# Mutating a nanobody against a Bacillus carrier domain-containing protein

The target, a carrier domain-containing protein from Bacillus, possibly one domain of it: MTMDATPYDRFIKTIAFFSFINQNVTYINLLERSRGMNELTLTEVEEKIVQLVMNKLSLNEQPGRDDSLKALGLNSVQIVSFVISLEDTFHIAFEDEELHPDHFRTLDRLFTLVKNKLTKTL

The starting binder, a 119-residue nanobody: QVKLQESGGGLVQPGGSLRLSCASSVPIFSIRSMGWYRQAPGKQRELVAGIIRGRLILYADSVKGRFTISRDDAKNTVFLQMNSLTTEDTAVYYCNANLRRRGSSEKYWGQGTQVTVSS

Structure prediction before any mutation:
């Protein structure tokens, strides 16, 4: 086994396991139900993407739509984890051919990628 | 093979309401996403509202606050409640469903229902 996640990550996985098989299953289900469905417009999708980018890159202010995200720190390693964040946030699954590096160069390109995928998913 | 049947379209005055229904031939809990698109004469088909499995609802900016998408799993039906209609809402409305299998997806469309908003 390779170098594992942090002790915190292991703790969270242990809680999830107990929640799956034991007395926390109902509580977790209730939490998920109480959150309800997320409702977004296409404009709000862009706002969510900006939030994810700023969190990923620890930015204090929003980049311009055409600013290089690579110059702001979004390298190839971080793109992999960022894609996972997008898939979790928007409940989508990208195909490998949809993940061309050009899509991650700027916010504008990233907005287009995600909105097109949401439309294709629907 | 999934079959989708829209209903509830018609003629309505501006400010009025309509409720569209889309009945599915298969249980909708097994469908990854369902939604409504519309196409006005001379325009491209556009997303109106959709529900993605995992509880995400999307609306076009132009319909937010006026239209509500919902689903009834027991009836295998998705609804679009349309309030405060304007002439710009005149279009053929299409229900769609997207099934996802591992590594693939299949998209199905209904025949469409006409909505006409005219005084």
């Amino acid at each position: 086994m390779t170098m594992d996640a942090t002790p915190y990550d292991r703790f969270i996985k242990t809680i999830a396991f107990f929640s799956f098989i034991n007395q926390n299953v109902t509580y977790i289900n209730l939490l998920e139900r109480s959150r309800g469905m997320n409702e977004l417009t296409l404009t709000e999708v862009e706002e969510k993407i900006v939030q994810l980018v700023m969190n990923k890159l620890s930015l204090n202010e929003q980049p311009g739509r055409d600013d290089s995200l690579k110059a702001l720190g979004l390298n190839s390693v971080q793109i992999v984890s960022f894609v996972i964040s997008l898939e979790d946030t928007f409940h989508i699954a990208f195909e490998d051919e949809e993940l061309h590096p050009d899509h991650f160069r700027t916010l504008d390109r990233l907005f287009t990628l995600v909105k097109n995928k949401l439309t294709k998913t629907l | 093979q999934v079959k989708l049947q829209e209903s509830g379209g018609g003629l309505v005055q501006p400010g009025g309401s309509l409720r569209l229904s889309c009945a599915s031939s298969v249980p909708i809990f097994s469908i990854r996403s369902m939604g409504w698109y519309r196409q006005a004469p001379g325009k491209q088909r556009e997303l109106v509202a959709g529900i993605i499995r995992g509880r995400l609802i999307l609306y076009a900016d132009s319909v937010k606050g006026r239209f509500t998408i919902s689903r009834d799993d027991a009836k295998n039906t998705v609804f679009l409640q349309m309030n405060s209609l304007t002439t710009e809402d005149t279009a053929v409305y299409y229900c769609n469903a997207n099934l996802r299998r591992r590594g693939s997806s299949e998209k199905y469309w209904g025949q469409g229902t006409q909505v006409t908003v005219s005084s």

The site spans the target's M37 to V45, including a strand from N38 to T41, a patch around F90 and H91, and the chain's end, L118 to L122. Numbering is sequential along each chain and follows no antibody scheme. All structures and binding outcomes here are computed, not measured.

Each candidate mutates the parent, meaning the best binder so far, and replaces it only if it scores higher.

## I51V

Problem: The binder's I51, in CDR2, packs against target M37. What happens when valine shortens it?

Solution: I51V is predicted to be tolerated, with no gain, so the parent stays. V51 only grazes target M37 and L122, and binder R32 loses its hydrogen bond to the target's H91 backbone. Neither weakened contact seems essential.

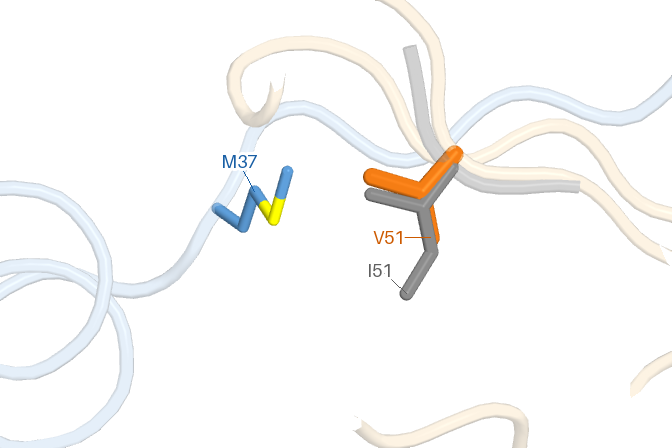
I51V beside target M37, with the old side chain gray, the new one orange and target residues blue. Throughout, dashed lines are the polar contacts of just the one model drawn; the description keeps to bonds found in a majority of the models.

## I57Q and G103A

Problem: Binder I57, in CDR2, packs against target M37 and E39 and pairs backbone to backbone with N38 and L40. Binder G103, in CDR3, brushes target E95. How do glutamine and alanine fare?

Solution: The candidate scores level with the parent and is set aside. Q57 loses target M37 but retains the other contacts, while A103 still brushes E95. Backbone pairing probably matters more at 57 than a hydrophobic side chain does.

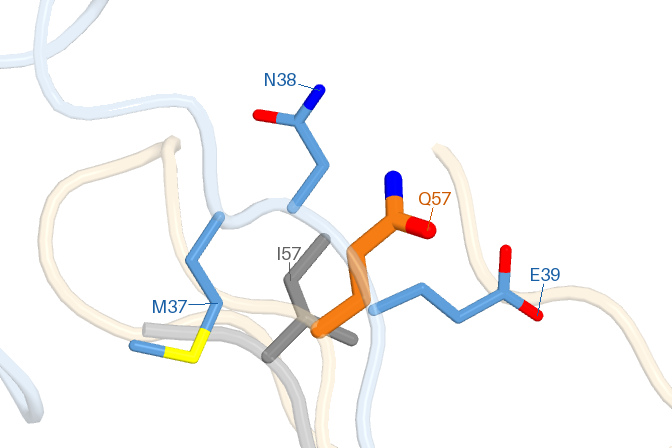
I57Q with target M37, N38 and E39.

## G50N and Y59V

Problem: In the binder's CDR2, G50 lies lightly against target L122, while Y59 packs on target E39 and hydrogen-bonds through its backbone to L40 and L42. What follows from G50N with Y59V?

Solution: This is a poorer predicted binder, and it is dropped. The model cannot place it reliably, so its contacts are unknown. Asparagine may crowd a space suited to glycine, or valine may support the strand pairing less well.

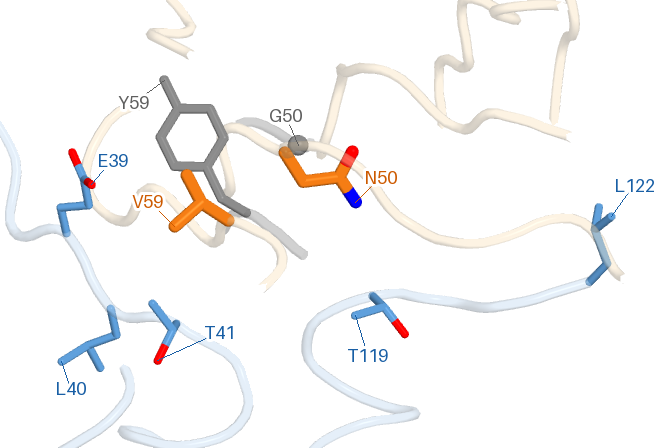
G50N and Y59V with target E39, L40, T41, T119 and L122.

## S33I and K107Y

Problem: Binder S33, in CDR1, hydrogen-bonds to the target's T121 backbone and packs against L122. Binder K107, in CDR3, bonds to the backbone of target T119, K120 and L122. What do isoleucine and tyrosine do here?

Solution: The pair is predicted to be severely damaging and is discarded. No trustworthy pose emerges. Isoleucine lacks serine's hydroxyl and tyrosine lacks lysine's charged amine, so either could loosen the hold on the target's exposed backbone.

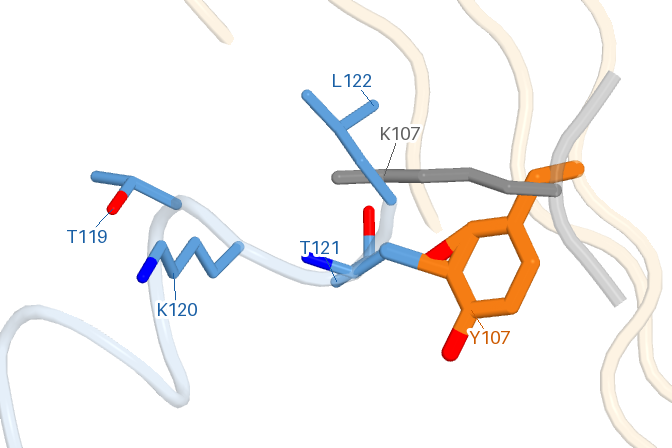
K107Y with target T119, K120, T121 and L122.

## S33L and I52Y

Problem: Binder S33 holds target T121 and L122, and binder I52, in CDR2, packs against both as well as H91. How does the binder respond to larger side chains at these positions?

Solution: The candidate scores far below the parent and is not kept. Its placement is too uncertain to read contacts from. Both hydrophobic replacements of S33 accompany large losses, suggesting a need for something small and polar, although neither is tested alone.

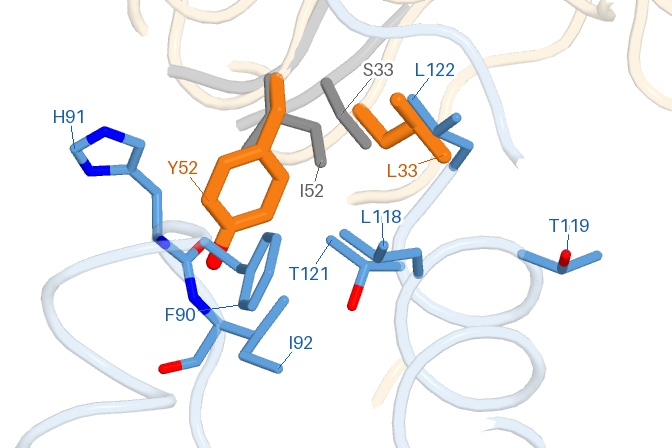
S33L and I52Y laid onto the parent's pose, near target F90, H91, L118, T121 and L122.

## G54N

Problem: Binder G54, in CDR2, has no lasting contact with the target. What does adding an asparagine side chain do?

Solution: G54N is predicted to improve binding, and this candidate becomes the parent. N54 skims target R35, G36 and M37, and binder K107 gains packing against target L122. Such light contacts explain little, though asparagine may suit the loop's turn.

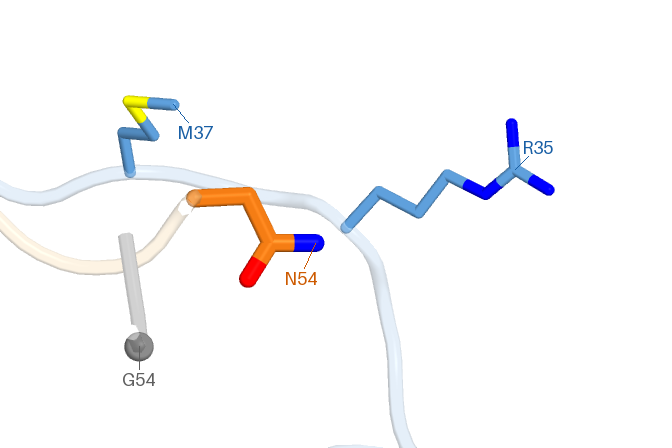
G54N near target R35 and M37.

## S105I

Problem: Binder S105, in CDR3, makes only glancing contact with target K120. How does isoleucine compare?

Solution: It brings a predicted loss, so serine stays. I105 finds no stable contact. Some contacts appear elsewhere, but binder G103 and Y37 lose hydrogen bonds to target E95 and T119, respectively. The branched side chain may shift CDR3.

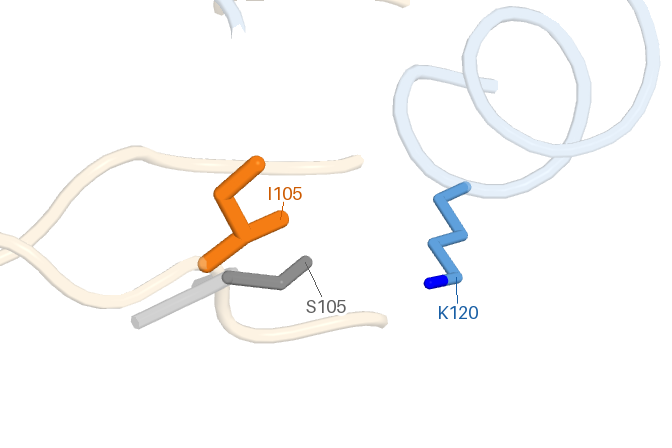
S105I near target K120.

## R55M and L58V

Problem: In CDR2, binder R55 packs on target H91 and pairs with the N38 backbone. Binder L58 rests against target L40, T41, L42, L118 and L122. What is the effect of methionine and valine?

Solution: Together they are predicted to impair binding greatly, and neither is retained. M55 preserves arginine's contacts and adds target L30, but V58 reaches only L42. Binder S33 and N96 also lose hydrogen bonds to the target's tail. The shorter valine, underfilling a hydrophobic patch, is the likelier cause.

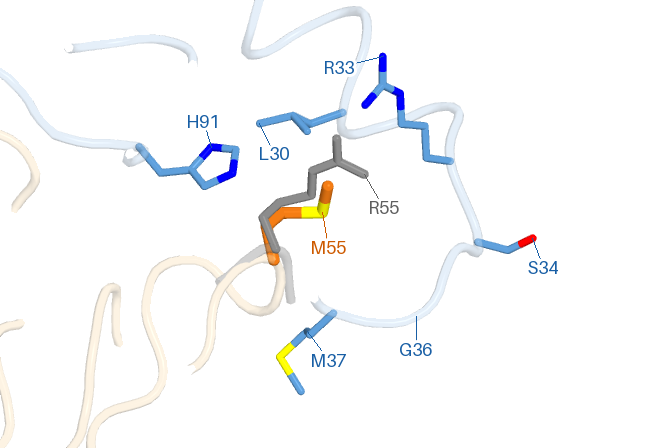
R55M with target L30, R33, S34, G36, M37 and H91.

## I52M and L58I

Problem: Binder I52 now packs against target T121 and L122, while binder L58 spans target L40 to L42, L118 and L122. What if both stay hydrophobic but change shape?

Solution: The candidate scores below the parent, which stands. M52 adds target H91, but I58 loses T41 and L118. Like valine, isoleucine branches close to the backbone and misses L118, so leucine's shape may matter, although M52 could share responsibility.

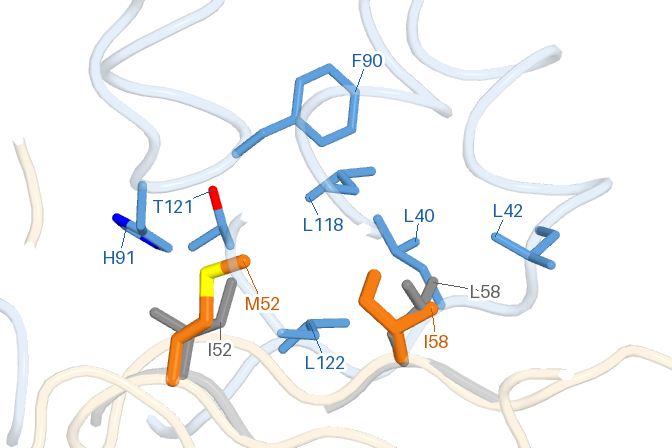
I52M and L58I with target L40, L42, H91, L118, T121 and L122.

## G103M

Problem: In the current parent, the backbone of binder G103 hydrogen-bonds to target E95. What does methionine do in its place?

Solution: G103M is predicted to be damaging and is left behind. The hydrogen bond disappears and M103 makes no consistent contact. Since alanine was tolerated in an earlier pair, the longer side chain may be what unsettles the loop.

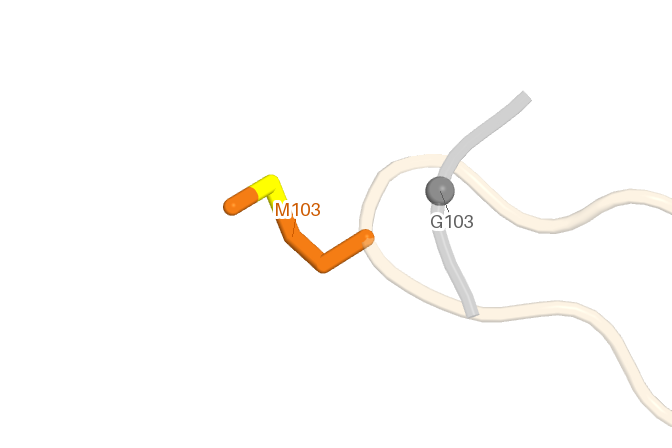
G103M, with no target residue close enough to be drawn.

## R32K and R55K

Problem: Binder R32, in CDR1, hydrogen-bonds to the target's H91 backbone. Binder R55 packs against H91 and pairs with the target's N38 backbone. How do lysines compare?

Solution: The candidate is a better predicted binder, and both mutations pass into the new parent. K32 has no regular target contact, K55 retains only its H91 packing, and binder R53 now packs there too. With hydrogen bonds lost and charge unchanged, the contacts do not explain the gain.

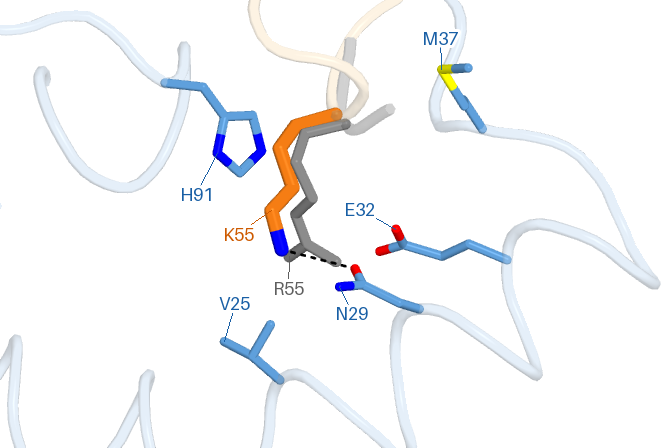
R55K with target V25, N29, E32, M37 and H91.

## I31L and L56G

Problem: Binder I31, in CDR1, stays clear of the target, whereas binder L56, in CDR2, packs against target N38, L40 and F90. What comes of leucine at 31 and glycine at 56?

Solution: The result is a large predicted loss, and the parent remains. L31 is still out of contact, and G56 merely brushes target N38 and H91. Removing leucine probably leaves L40 and F90 uncovered and makes the binder's strand more flexible.

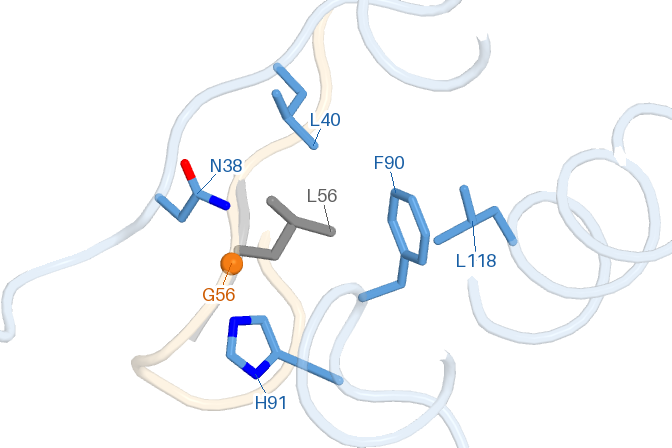
L56G with target N38, L40, F90, H91 and L118.

## N98F

Problem: Binder N98, in CDR3, hydrogen-bonds to the backbone of target K120 and T121 and packs against T121. What changes with an aromatic ring?

Solution: N98F is predicted to impair binding and is not adopted. F98 still packs against target T121, but its ring cannot make the amide's hydrogen bonds. Packing alone apparently does not satisfy this stretch of backbone.

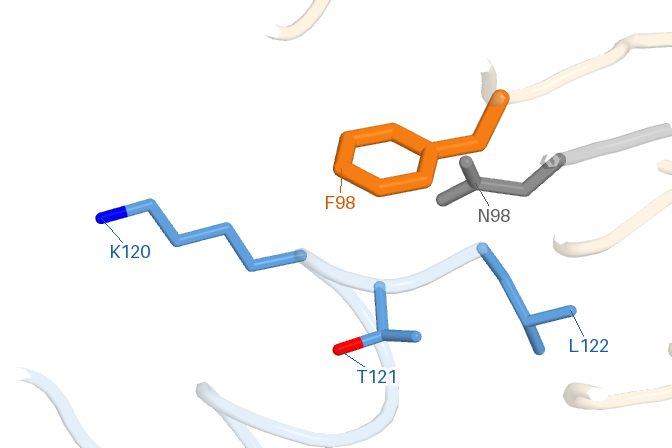
N98F with target K120, T121 and L122.

## L56V and Y59W

Problem: Binder L56 covers target N38, L40 and F90, and binder Y59 pairs with the backbone of target L40 and L42. How do a smaller residue at 56 and a larger ring at 59 perform?

Solution: They score below the parent and go no further. W59 maintains the pairing, hydrogen-bonds to target E39 and packs on T41. V56, however, touches only target H91, and binder L58 loses target L40 and L118. Lost hydrophobic packing plausibly outweighs the additions.

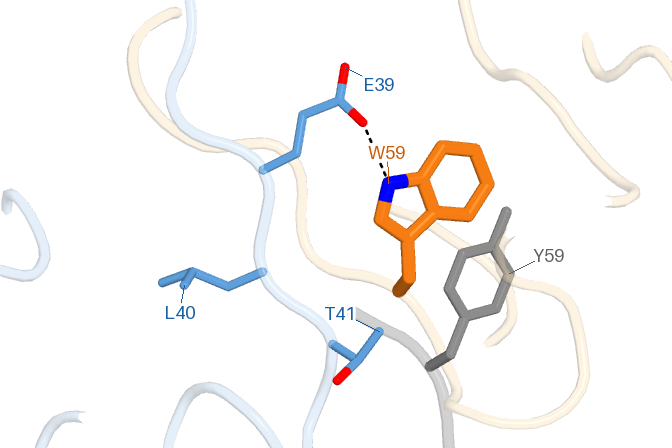
Y59W with target E39, L40 and T41.

## R53N and S104I

Problem: Binder R53, in CDR2, packs against target H91, while binder S104, in CDR3, has no persistent target contact. What do asparagine and isoleucine bring?

Solution: The pair is predicted to be highly advantageous and forms the new parent. N53 hydrogen-bonds to the target's H91 backbone, binder Y37 gains packing on target L122, and I104 stays out of contact. The short amide may fit beside H91 better than arginine, but neither mutation is tested separately.

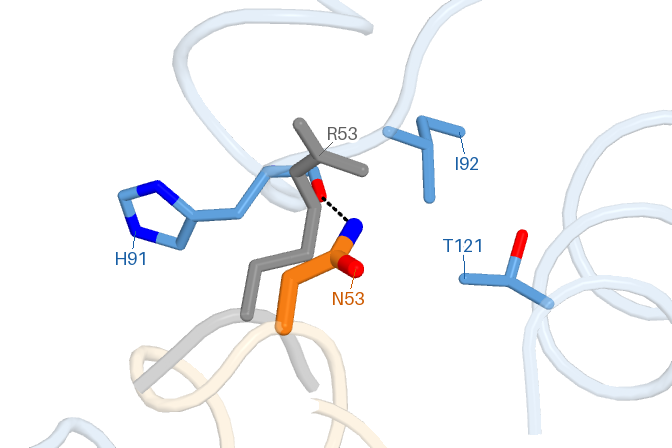
R53N with target H91, I92 and T121.

## G50V and K55Y

Problem: Binder G50 just touches target L122, and binder K55 packs against target H91. What happens with valine and tyrosine?

Solution: This is a much poorer predicted binder, so the parent is retained. Y55 keeps target H91 and adds packing and hydrogen bonds at N38, but V50 makes no firm contact. Binder S33 and Y37 lose their hold on the target's tail, and binder K32 approaches the like-charged target K117 and K120. A side chain at 50 may displace the tail, consistent with the G50N pair, though tyrosine could contribute.

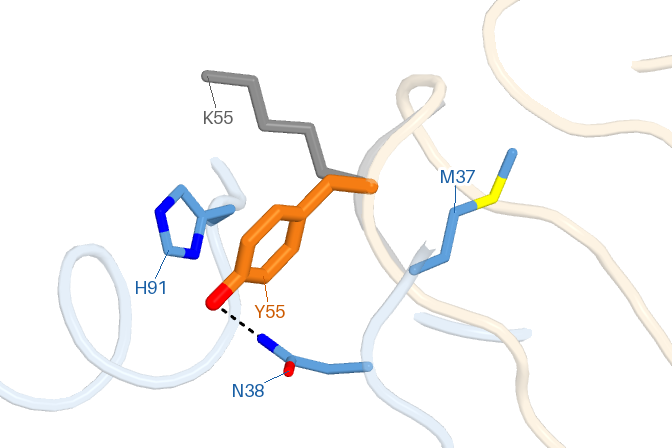
K55Y with target M37, N38 and H91.

## What this target wants from a binder

The best design carries R32K, R53N, G54N, R55K and S104I. It scores far above the starting binder, and its interface is predicted with confidence.

Its sequence: QVKLQESGGGLVQPGGSLRLSCASSVPIFSIKSMGWYRQAPGKQRELVAGIINNKLILYADSVKGRFTISRDDAKNTVFLQMNSLTTEDTAVYYCNANLRRRGISEKYWGQGTQVTVSS

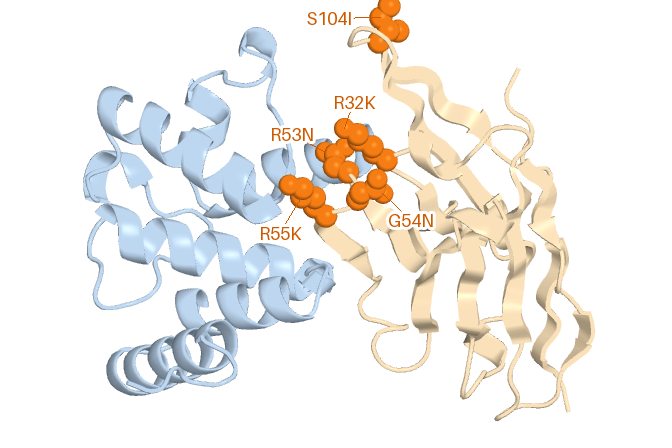
The final complex, with the target pale blue, the binder pale orange and side chains that differ from the start as orange spheres.

The predictions favor a CDR2 that pairs with the target's strand, through the backbone of binder I57 and Y59. They favor leucine at binder 56 and 58, covering target L40, L42 and L118, while 51 tolerates valine and 57 glutamine. Framework D61 and K64 add hydrogen bonds to target T41 and T43 and a salt bridge to E44, though neither is varied.

At the target's tail, the predictions favor polar side chains that bond to backbone: binder S33, N98 and K107. Binder Y37, L47 and I52 pack around target L122. Near target H91 and M37, the favored binder has asparagine at 53 and 54 and lysine at 55.

The predictions argue against replacing the tail's polar partners with hydrophobic or aromatic residues, shortening or reshaping either leucine, adding a side chain at binder 50, or placing bulky hydrophobic residues at 103 and 105. The evidence is most direct for N98F, G103M and S105I, since the other warnings rest on paired mutations.